A lone tryptophan, set in a loop beside a glutamate, is the most distinctive residue of the binding site on the target, a GFA family protein from Hyphomonas sp. The site also includes acidic loops, several strand residues and a helix near the C terminus. The binder is a nanobody (VHH) of 120 residues. All structures and binding effects described here are computed, and none has been measured.

Target sequence: MLQGGCLCGAVRFAGRGKPTGVTVCHCSICARWSGSPAITVEFEQGITFEGDVTWFRSSEWGERGFCPACGSTLFFRLTEGDYINVGAGFCDKAPAVPIITLEIHVDAQPGYYAFAGGAPRLTGEEFLARLESGKA

Starting binder sequence: QVQLQESGGGLVQPGGSLRLSCAASGSSLRHSLLGWYRQDPGKGRELVALIKFSGSLEYAGSVKGRFTISRDNAKNTVYLEMSSLKPEDTAVYYCNAARLVRILDFRDFWGQGTQVTVSS

Computed backbone of the complex, before any changes:
């Protein structure tokens, strides 16, 4: 069971089940909120957390959870859905494997970084198409 | 957990109209893929109509121009307006909500189905 928390320790979380993947989102909202591309982890049955989390609605779709005491940019979740992820760096231990399993919004990736590769790379349009094709 | 309940099915003559409703409880249907499917005995379910994440609508070719999918977020309900019904439309109609649980991974919720019979 993988656990973690914000920088100051006021917010703690636990992943339910095994980690299922590590995703890099290169989109401008993630970059602006985190100061970097978002590198997030998901779990088989979601995430539970304790402590005071402040939620900022960043779009019609999603809201971003942060610790109001230290500012750690912990979570993204759908406003009215079941999806939630957490910044991988907030885990007490790094997920053993696999490394990055997906990169999304690669059309917004600036030229000053790249990841080692091997993961599927989707533009924003390709990602939406995959989502909307449903269970494909 | 989302629970879905269909209603509005029944017996109708060719050329008639029906409105199917699918009421959800337990969670909001916002930010789900919402659809209507239909099934003949012994066959798999086929897509009839879908509301995509973008808000755009997709229809099976056999129902374009005759069926309309819509939703009312305040009532947490999705609808299928069916007109110009044909005997070929006879089936059990199922409401589906696909909710994102992990990136590119959905959990499907289904209603129990409502029978539509178009008598020739």
């Amino acid at each position: 069971m993988l656990q973690g928390g914000c920088l100051c320790g006021a917010v703690r979380f636990a992943g339910r089940g095994k980690p299922t993947g590590v995703t890099v989102c290169h989109c401008s909202i993630c970059a602006r909120w985190s100061g970097s591309p978002a590198i997030t982890v998901e779990f088989e049955q979601g995430i539970t957390f304790e402590g005071d989390v402040t939620w900022f609605r960043s779009s019609e779709w999603g809201e971003r959870g942060f610790c109001p005491a230290c500012g750690s940019t912990l979570f993204f979740r759908l406003t009215e859905g079941d999806y939630i992820n957490v910044g991988a760096g907030f885990c007490d231990k790094a997920p053993a494997v696999p490394i990055i399993t997906l990169e999304i919004h690669v059309d917004a990736q600036p030229g000053y970084y790249a990841f080692a590769g091997g993961a599927p790379r989707l533009t924003g349009e390709e990602f939406l198409a995959r989502l909307e094709s449903g269970k494909a | 957990q989302v629970q879905l309940q269909e209603s509005g099915g029944g017996l109708v003559q060719p050329g008639g109209s029906l409105r199917l409703s699918c009421a959800a409880s337990g969670s909001s249907l916002r930010h789900s893929l919402l659809g209507w499917y239909r099934q003949d005995p012994g066959k798999g379910r086929e897509l009839v109509a879908l509301i995509k994440f973008s808000g755009s609508l997709e229809y099976a070719g056999s129902v374009k121009g005759r069926f309309t999918i819509s939703r009312d977020n305040a009532k947490n309900t999705v609808y299928l307006e069916m007109s110009s019904l044909k005997p070929e439309d006879t089936a059990v109609y199922y409401c589906n909500a696909a909710r994102l649980v992990r990136i590119l991974d959905f959990r499907d919720f289904w209603g129990q189905g409502t029978q539509v019979t178009v008598s020739s």

Residues are numbered sequentially along each chain, not by an antibody scheme. In the starting model, CDR1 lies against the target's loop residues E60, W61 and E80, while CDR2 meets W61 and the helix residues L131 and E132. CDR3 spans the strands, the loop around Y83 and the helix. Each variant is made from, and compared with, the best design so far, called the template.

## Variant 1: S28W

The CDR1 substitution S28W is predicted to diminish binding. The serine rests against the target's E80 and hydrogen-bonds to it, whereas the tryptophan only grazes that residue. The binder's R30 also loses its salt bridge to E80, and R99 its hydrogen bond to the E80 backbone. The bulky ring probably disturbs the polar contacts around this glutamate. The starting design remains the template.

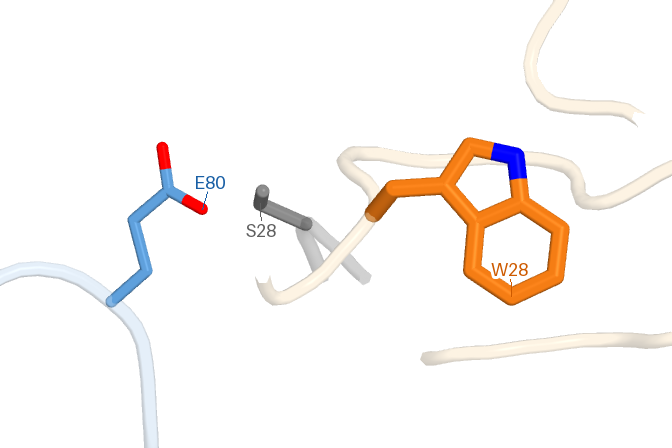
S28W beside the target's E80, with the old side chain in gray, the new one in orange and target residues in blue. In every panel, a dashed line is a polar contact in that particular model; only those that persist from model to model count as bonds in the text.

## Variant 2: R102K and I103N

With R102K and I103N together in CDR3, the modelled interaction gets much weaker. In the template, R102 lies along the target's T20 and E42 and hydrogen-bonds to the backbone of E44. I103 contacts the target's T23, E42, L102 and F127 and makes a backbone hydrogen bond to E42. The variant cannot be placed reliably on the target. Asparagine is plausibly a poor match for the partly nonpolar surroundings of I103, but the pair does not separate the two effects. Neither substitution is kept.

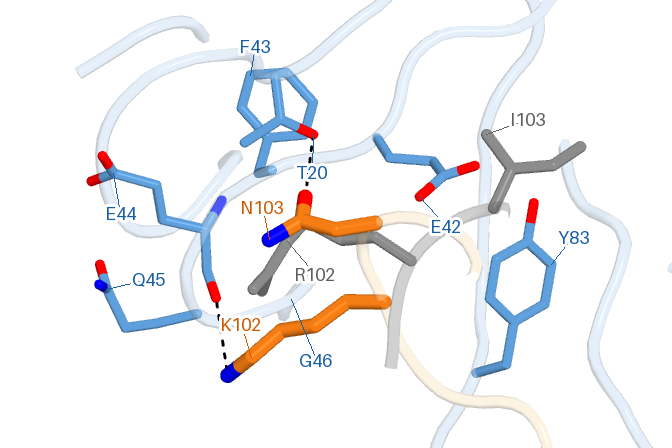
R102K and I103N, with target residues including T20, E42, F43, E44 and Y83.

## Variant 3: R102K

R102K alone is inferior by the score, and again the model finds no dependable binding geometry. Lysine retains the positive charge but lacks arginine's flat guanidinium group, which may be needed to reach the backbone of the target's E44. The decline is smaller than in variant 2, suggesting that I103N adds a cost of its own there. The template keeps R102.

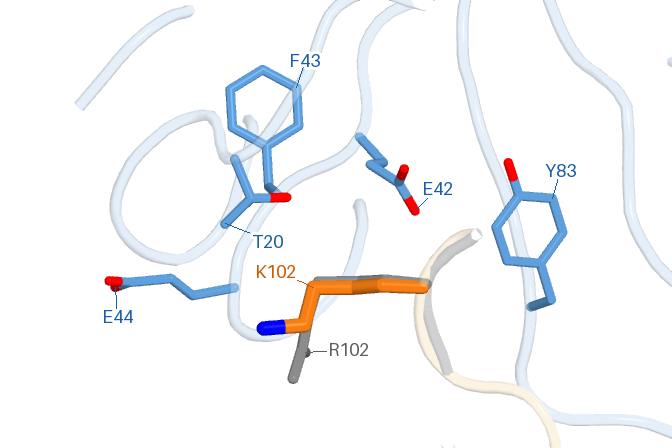
R102K, with the target's T20, E42, F43, E44 and Y83.

## Variant 4: L104F and F106L

Exchanging two CDR3 side chains, L104F with F106L, is predicted to boost binding. The binder's L104 contacts F127, R130 and L131 on the target helix; phenylalanine keeps these and also reaches the target's L102 and L122. Position 106 gives up the target's L131 and G134 and meets K135 instead.

Elsewhere, the binder's L47, L50 and R102 gain contacts with A136, K135 and E44, respectively, while R30, S54 and R99 each lose a polar interaction. Fuller coverage of the hydrophobic patch is a possible explanation, although neither substitution is tested alone. Both enter the template.

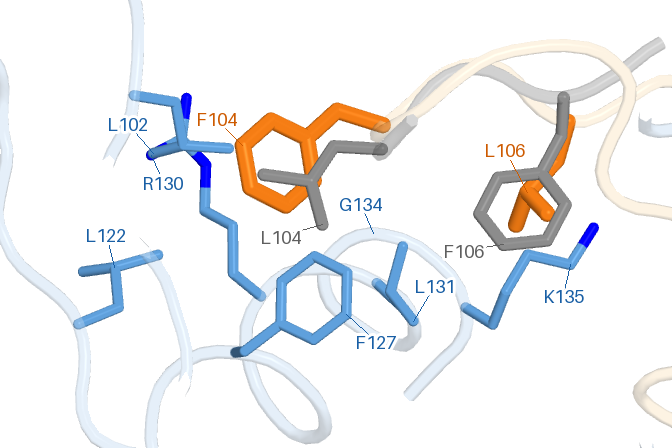
L104F and F106L, with the target's L102, L122, F127, R130, L131, G134 and K135.

## Variant 5: R102T and D108H

Combining R102T and D108H in CDR3 is predicted to diminish binding sharply. The template's R102 contacts the target's T20, E42 and E44, and its D108 forms a salt bridge with K135. Threonine is much shorter than arginine, and histidine lacks aspartate's negative charge, so both ends of this contact region are altered. No reliable complex emerges to show which change matters more, and the pair is discarded.

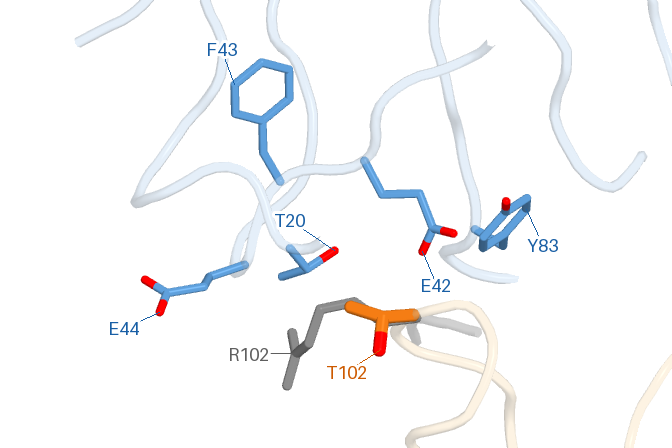
R102T, with the target's T20, E42, F43, E44 and Y83.

## Variant 6: L100I and F104D

L100I with F104D, both in CDR3, leaves the modelled interaction essentially unchanged. Isoleucine keeps the leucine's contacts with the target's Y83 and L131 and adds L78. Aspartate abandons the phenylalanine's hydrophobic patch and sits near the like charge of the target's E42.

The binder's L106 gains a contact with L131, but N96 loses a hydrogen bond to K135, and R102 and I103 lose contact with E44 and T23, respectively. The contacts do not explain why so drastic a change is tolerated. The template stays as it is.

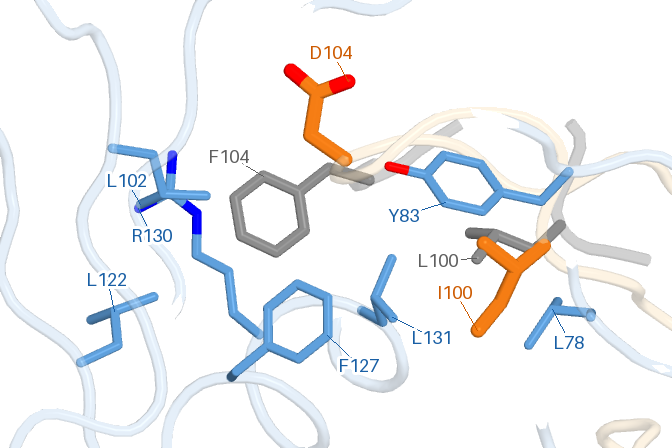
L100I and F104D, with the target's L78, Y83, L102, L122, F127, R130 and L131.

## Variant 7: F53L and D108Q

The variant carrying F53L in CDR2 and D108Q in CDR3 is inferior by the score. Leucine preserves the phenylalanine's contacts with the target's W61, L128, L131 and E132, including the backbone hydrogen bond to E132. Glutamine gives up the salt bridge and scarcely reaches the target's K135.

The binder's S54 regains a backbone hydrogen bond to E132, while H31 loses its hydrogen bond to T79 and L47 its contact with A136. Either the smaller side chain at 53 or the unreplaced interaction at 108 could account for the decline. Neither substitution is retained.

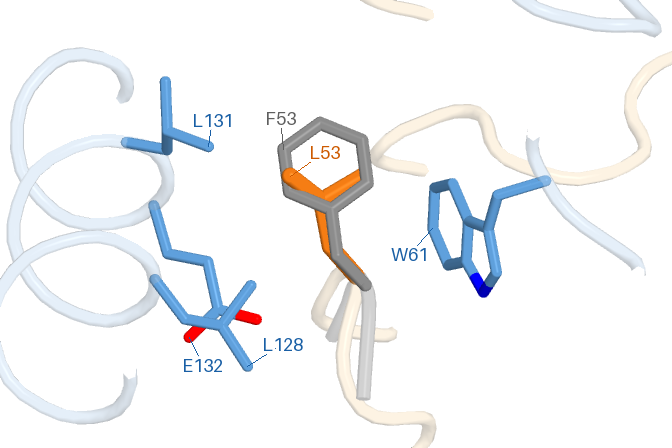
F53L, with the target's W61, L128, L131 and E132.

## Variant 8: V101T and F104W

The modelled interaction gets weaker when CDR3 carries V101T and F104W. Position 101 is peripheral: valine brushes the target's D82 and Y83, and threonine only Y83. Tryptophan covers most of the phenylalanine's patch but misses the target's L131, which the binder's L106 picks up.

Elsewhere in the binder, S27 gains a hydrogen bond to E80, while R30, H31 and R102 lose interactions with E80, T79 and E44, respectively. The larger ring may shift the binder's seating, though V101T could also contribute. The template is unchanged.

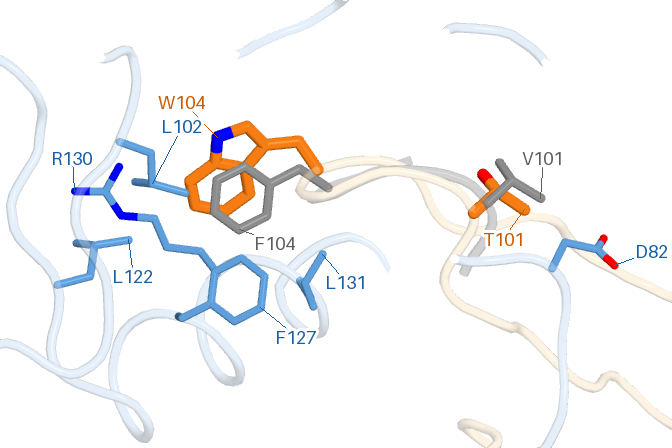
F104W and V101T, with the target's D82, L102, L122, F127, R130 and L131.

## Variant 9: F53T and F104L

F53T and F104L together are far inferior by the score, and the binder's position becomes uncertain. The template's two rings lie against the target helix, F53 by L128 and L131 as well as the loop residue W61, and F104 by F127, R130 and L131. Because the starting design accommodates leucine at 104, the small, polar threonine at 53 is the likelier cause, though it is not isolated. Both phenylalanines stay.

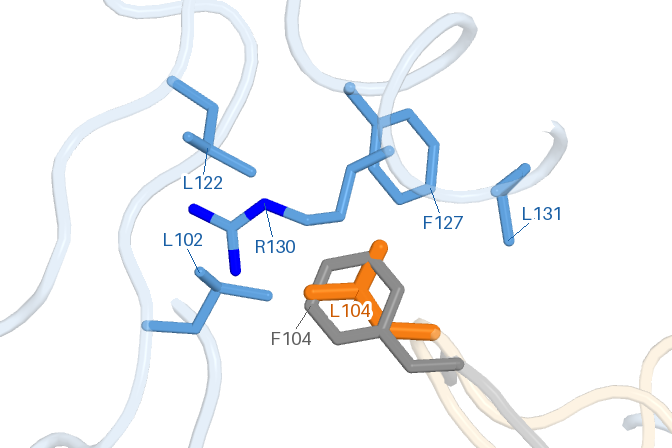
F104L, with the target's L102, L122, F127, R130 and L131.

## Variant 10: R102K

On the current template, R102K is predicted to diminish binding. Lysine still lies against the target's T20 and E42 but loses both the contact with E44 and the hydrogen bond to its backbone. The binder's H31 also loses its hydrogen bond to T79. Together with variant 3, this suggests that positive charge alone is insufficient here and that arginine's reach and hydrogen bonding matter. R102 is retained.

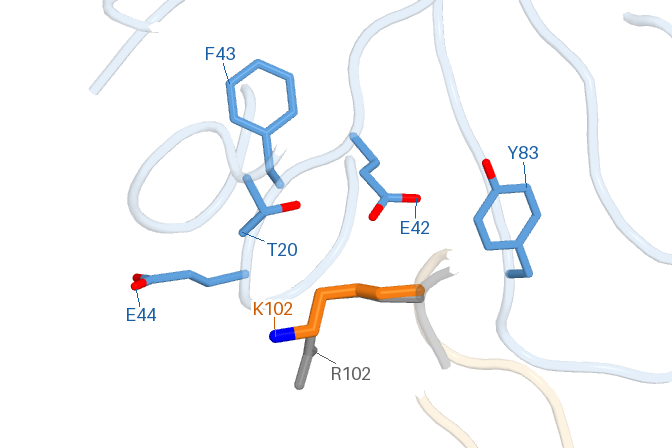
R102K, with the target's T20, E42, F43, E44 and Y83.

## Variant 11: D108H

With D108H alone, the modelled interaction gets stronger. In place of the aspartate's salt bridge to the target's K135, histidine hydrogen-bonds to the backbone of G134 and rests against K135 and A136. The binder's framework Y37 now contacts A136 and hydrogen-bonds to its backbone, and L47 moves from A136 to K135, while N96 and L106 lose their interactions with K135.

A ring that can also donate a hydrogen bond appears to hold the target's C-terminal tail better than the ion pair does. This result also points to R102T as the main liability in variant 5. D108H joins the template.

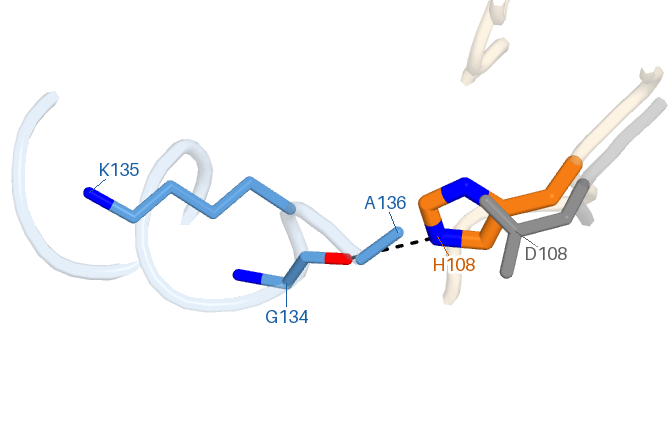
D108H, with the target's G134, K135 and A136.

## Variant 12: L33V and L100F

L33V in CDR1 with L100F in CDR3 is predicted to diminish binding substantially. L33 contacts the target's E132 and K135, whereas the shorter valine makes no lasting contact. At 100, leucine's side-chain contacts with the target's L78 and Y83 give way to a contact with L131 and a hydrogen bond between the two backbones at Y83.

The binder's F53 loses contact with L131 and E132, and L47 with K135, despite new contacts from S54 and R99. The binder appears to sit differently against the helix, which either substitution could cause. Both are dropped.

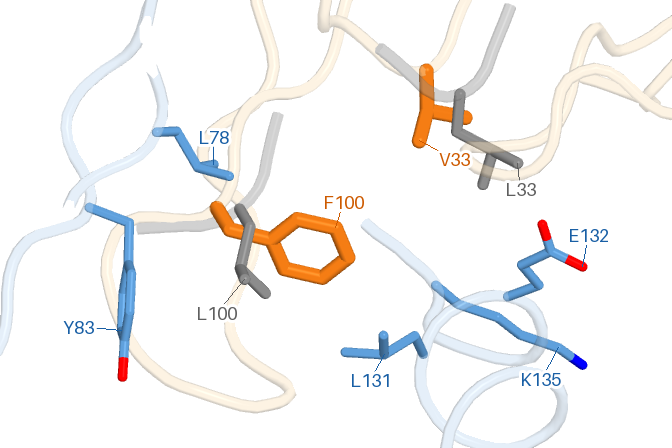
L100F and L33V, with the target's L78, Y83, L131, E132 and K135.

## Variant 13: S27K

S27K in CDR1 is superior by the score. The serine has no persistent contact with the target, but lysine forms a salt bridge with its D82. The binder's R99 also gains a salt bridge to D82, while R30 loses one to E60. A long, positive side chain probably helps by reaching an acidic loop that serine leaves largely unused. S27K is carried forward.

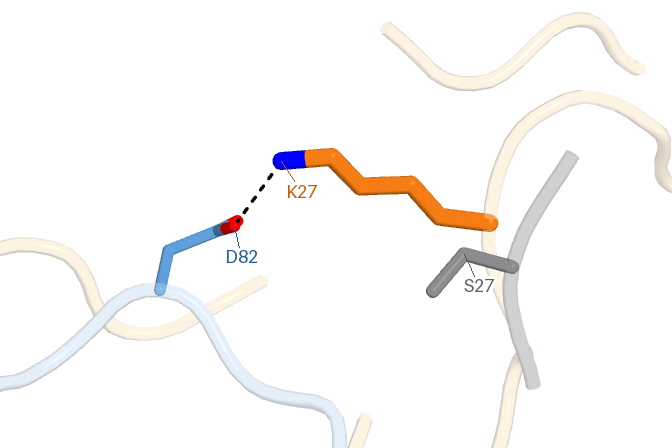
S27K, with the target's D82.

## Variant 14: S28K

At the neighbouring position, S28K is predicted to leave binding about the same. A salt bridge to the target's E80 replaces the serine's hydrogen bond and close contact, and the binder's R30 recovers its salt bridge to E60. Exchanging one polar interaction for another may bring little net benefit. The template keeps S28.

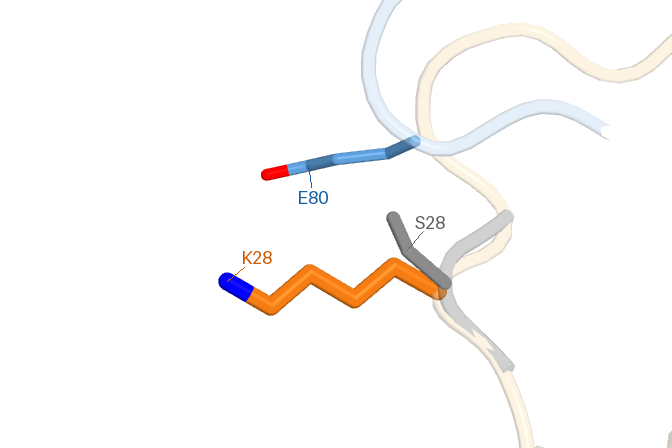
S28K, with the target's E80.

## Variant 15: S28T

The score is also about level for S28T. Threonine stays against the target's E80 but lacks the serine's hydrogen bond. That bond therefore seems dispensable, which suggests that the cost of tryptophan in variant 1 comes from its bulk. The substitution is not adopted.

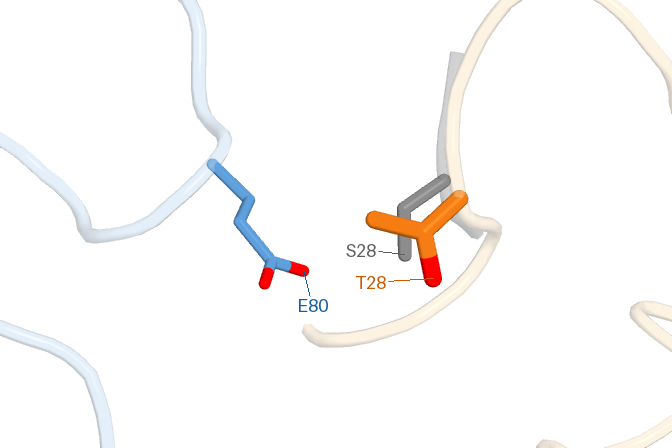
S28T, with the target's E80.

## Final design and preferences of the target

The best design overall is variant 13, which carries S27K, L104F, F106L and D108H. It is far superior to the starting design by the score, and its interface is predicted with confidence.

Final binder sequence: QVQLQESGGGLVQPGGSLRLSCAASGKSLRHSLLGWYRQDPGKGRELVALIKFSGSLEYAGSVKGRFTISRDNAKNTVYLEMSSLKPEDTAVYYCNAARLVRIFDLRHFWGQGTQVTVSS

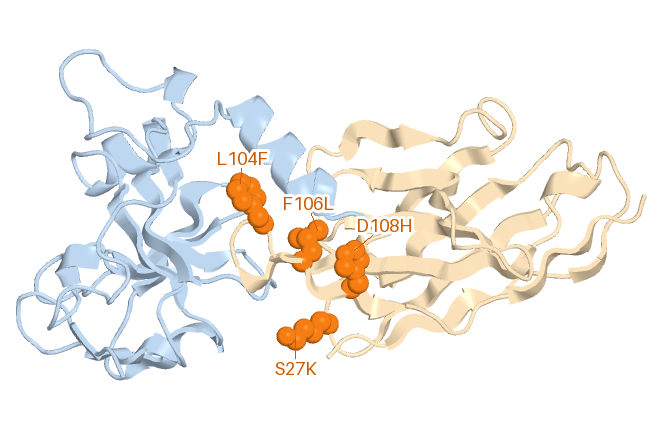
The whole final complex, with the target in pale blue, the binder in pale orange and the side chains that differ from the start as orange spheres.

The predictions favor a binder that holds the target's strands, helix, tail and acidic loop together. At the strands, they favor arginine at binder position 102, bonded to the backbone of the target's E44, and a hydrophobic isoleucine at 103. Against the helix, they favor phenylalanine at 53 and the pairing of F104 with L106, although the tolerance of F104D alongside L100I leaves the need for a ring at 104 uncertain. Histidine at 108, supported by the framework's Y37, suits the target's tail from G134 to A136. Lysine at 27 complements the target's D82, while position 28 accepts serine, threonine or lysine beside E80.

The predictions argue against tryptophan at 28 and against replacing R102, even with lysine. I103N, F53T, F53L, D108Q, V101T, F104W, L33V and L100F appear only in pairs that fare worse, so the case against each is less direct. Keeping leucine at 33 and an aliphatic side chain at 100, beside the target's L78 and Y83, is the better-supported choice.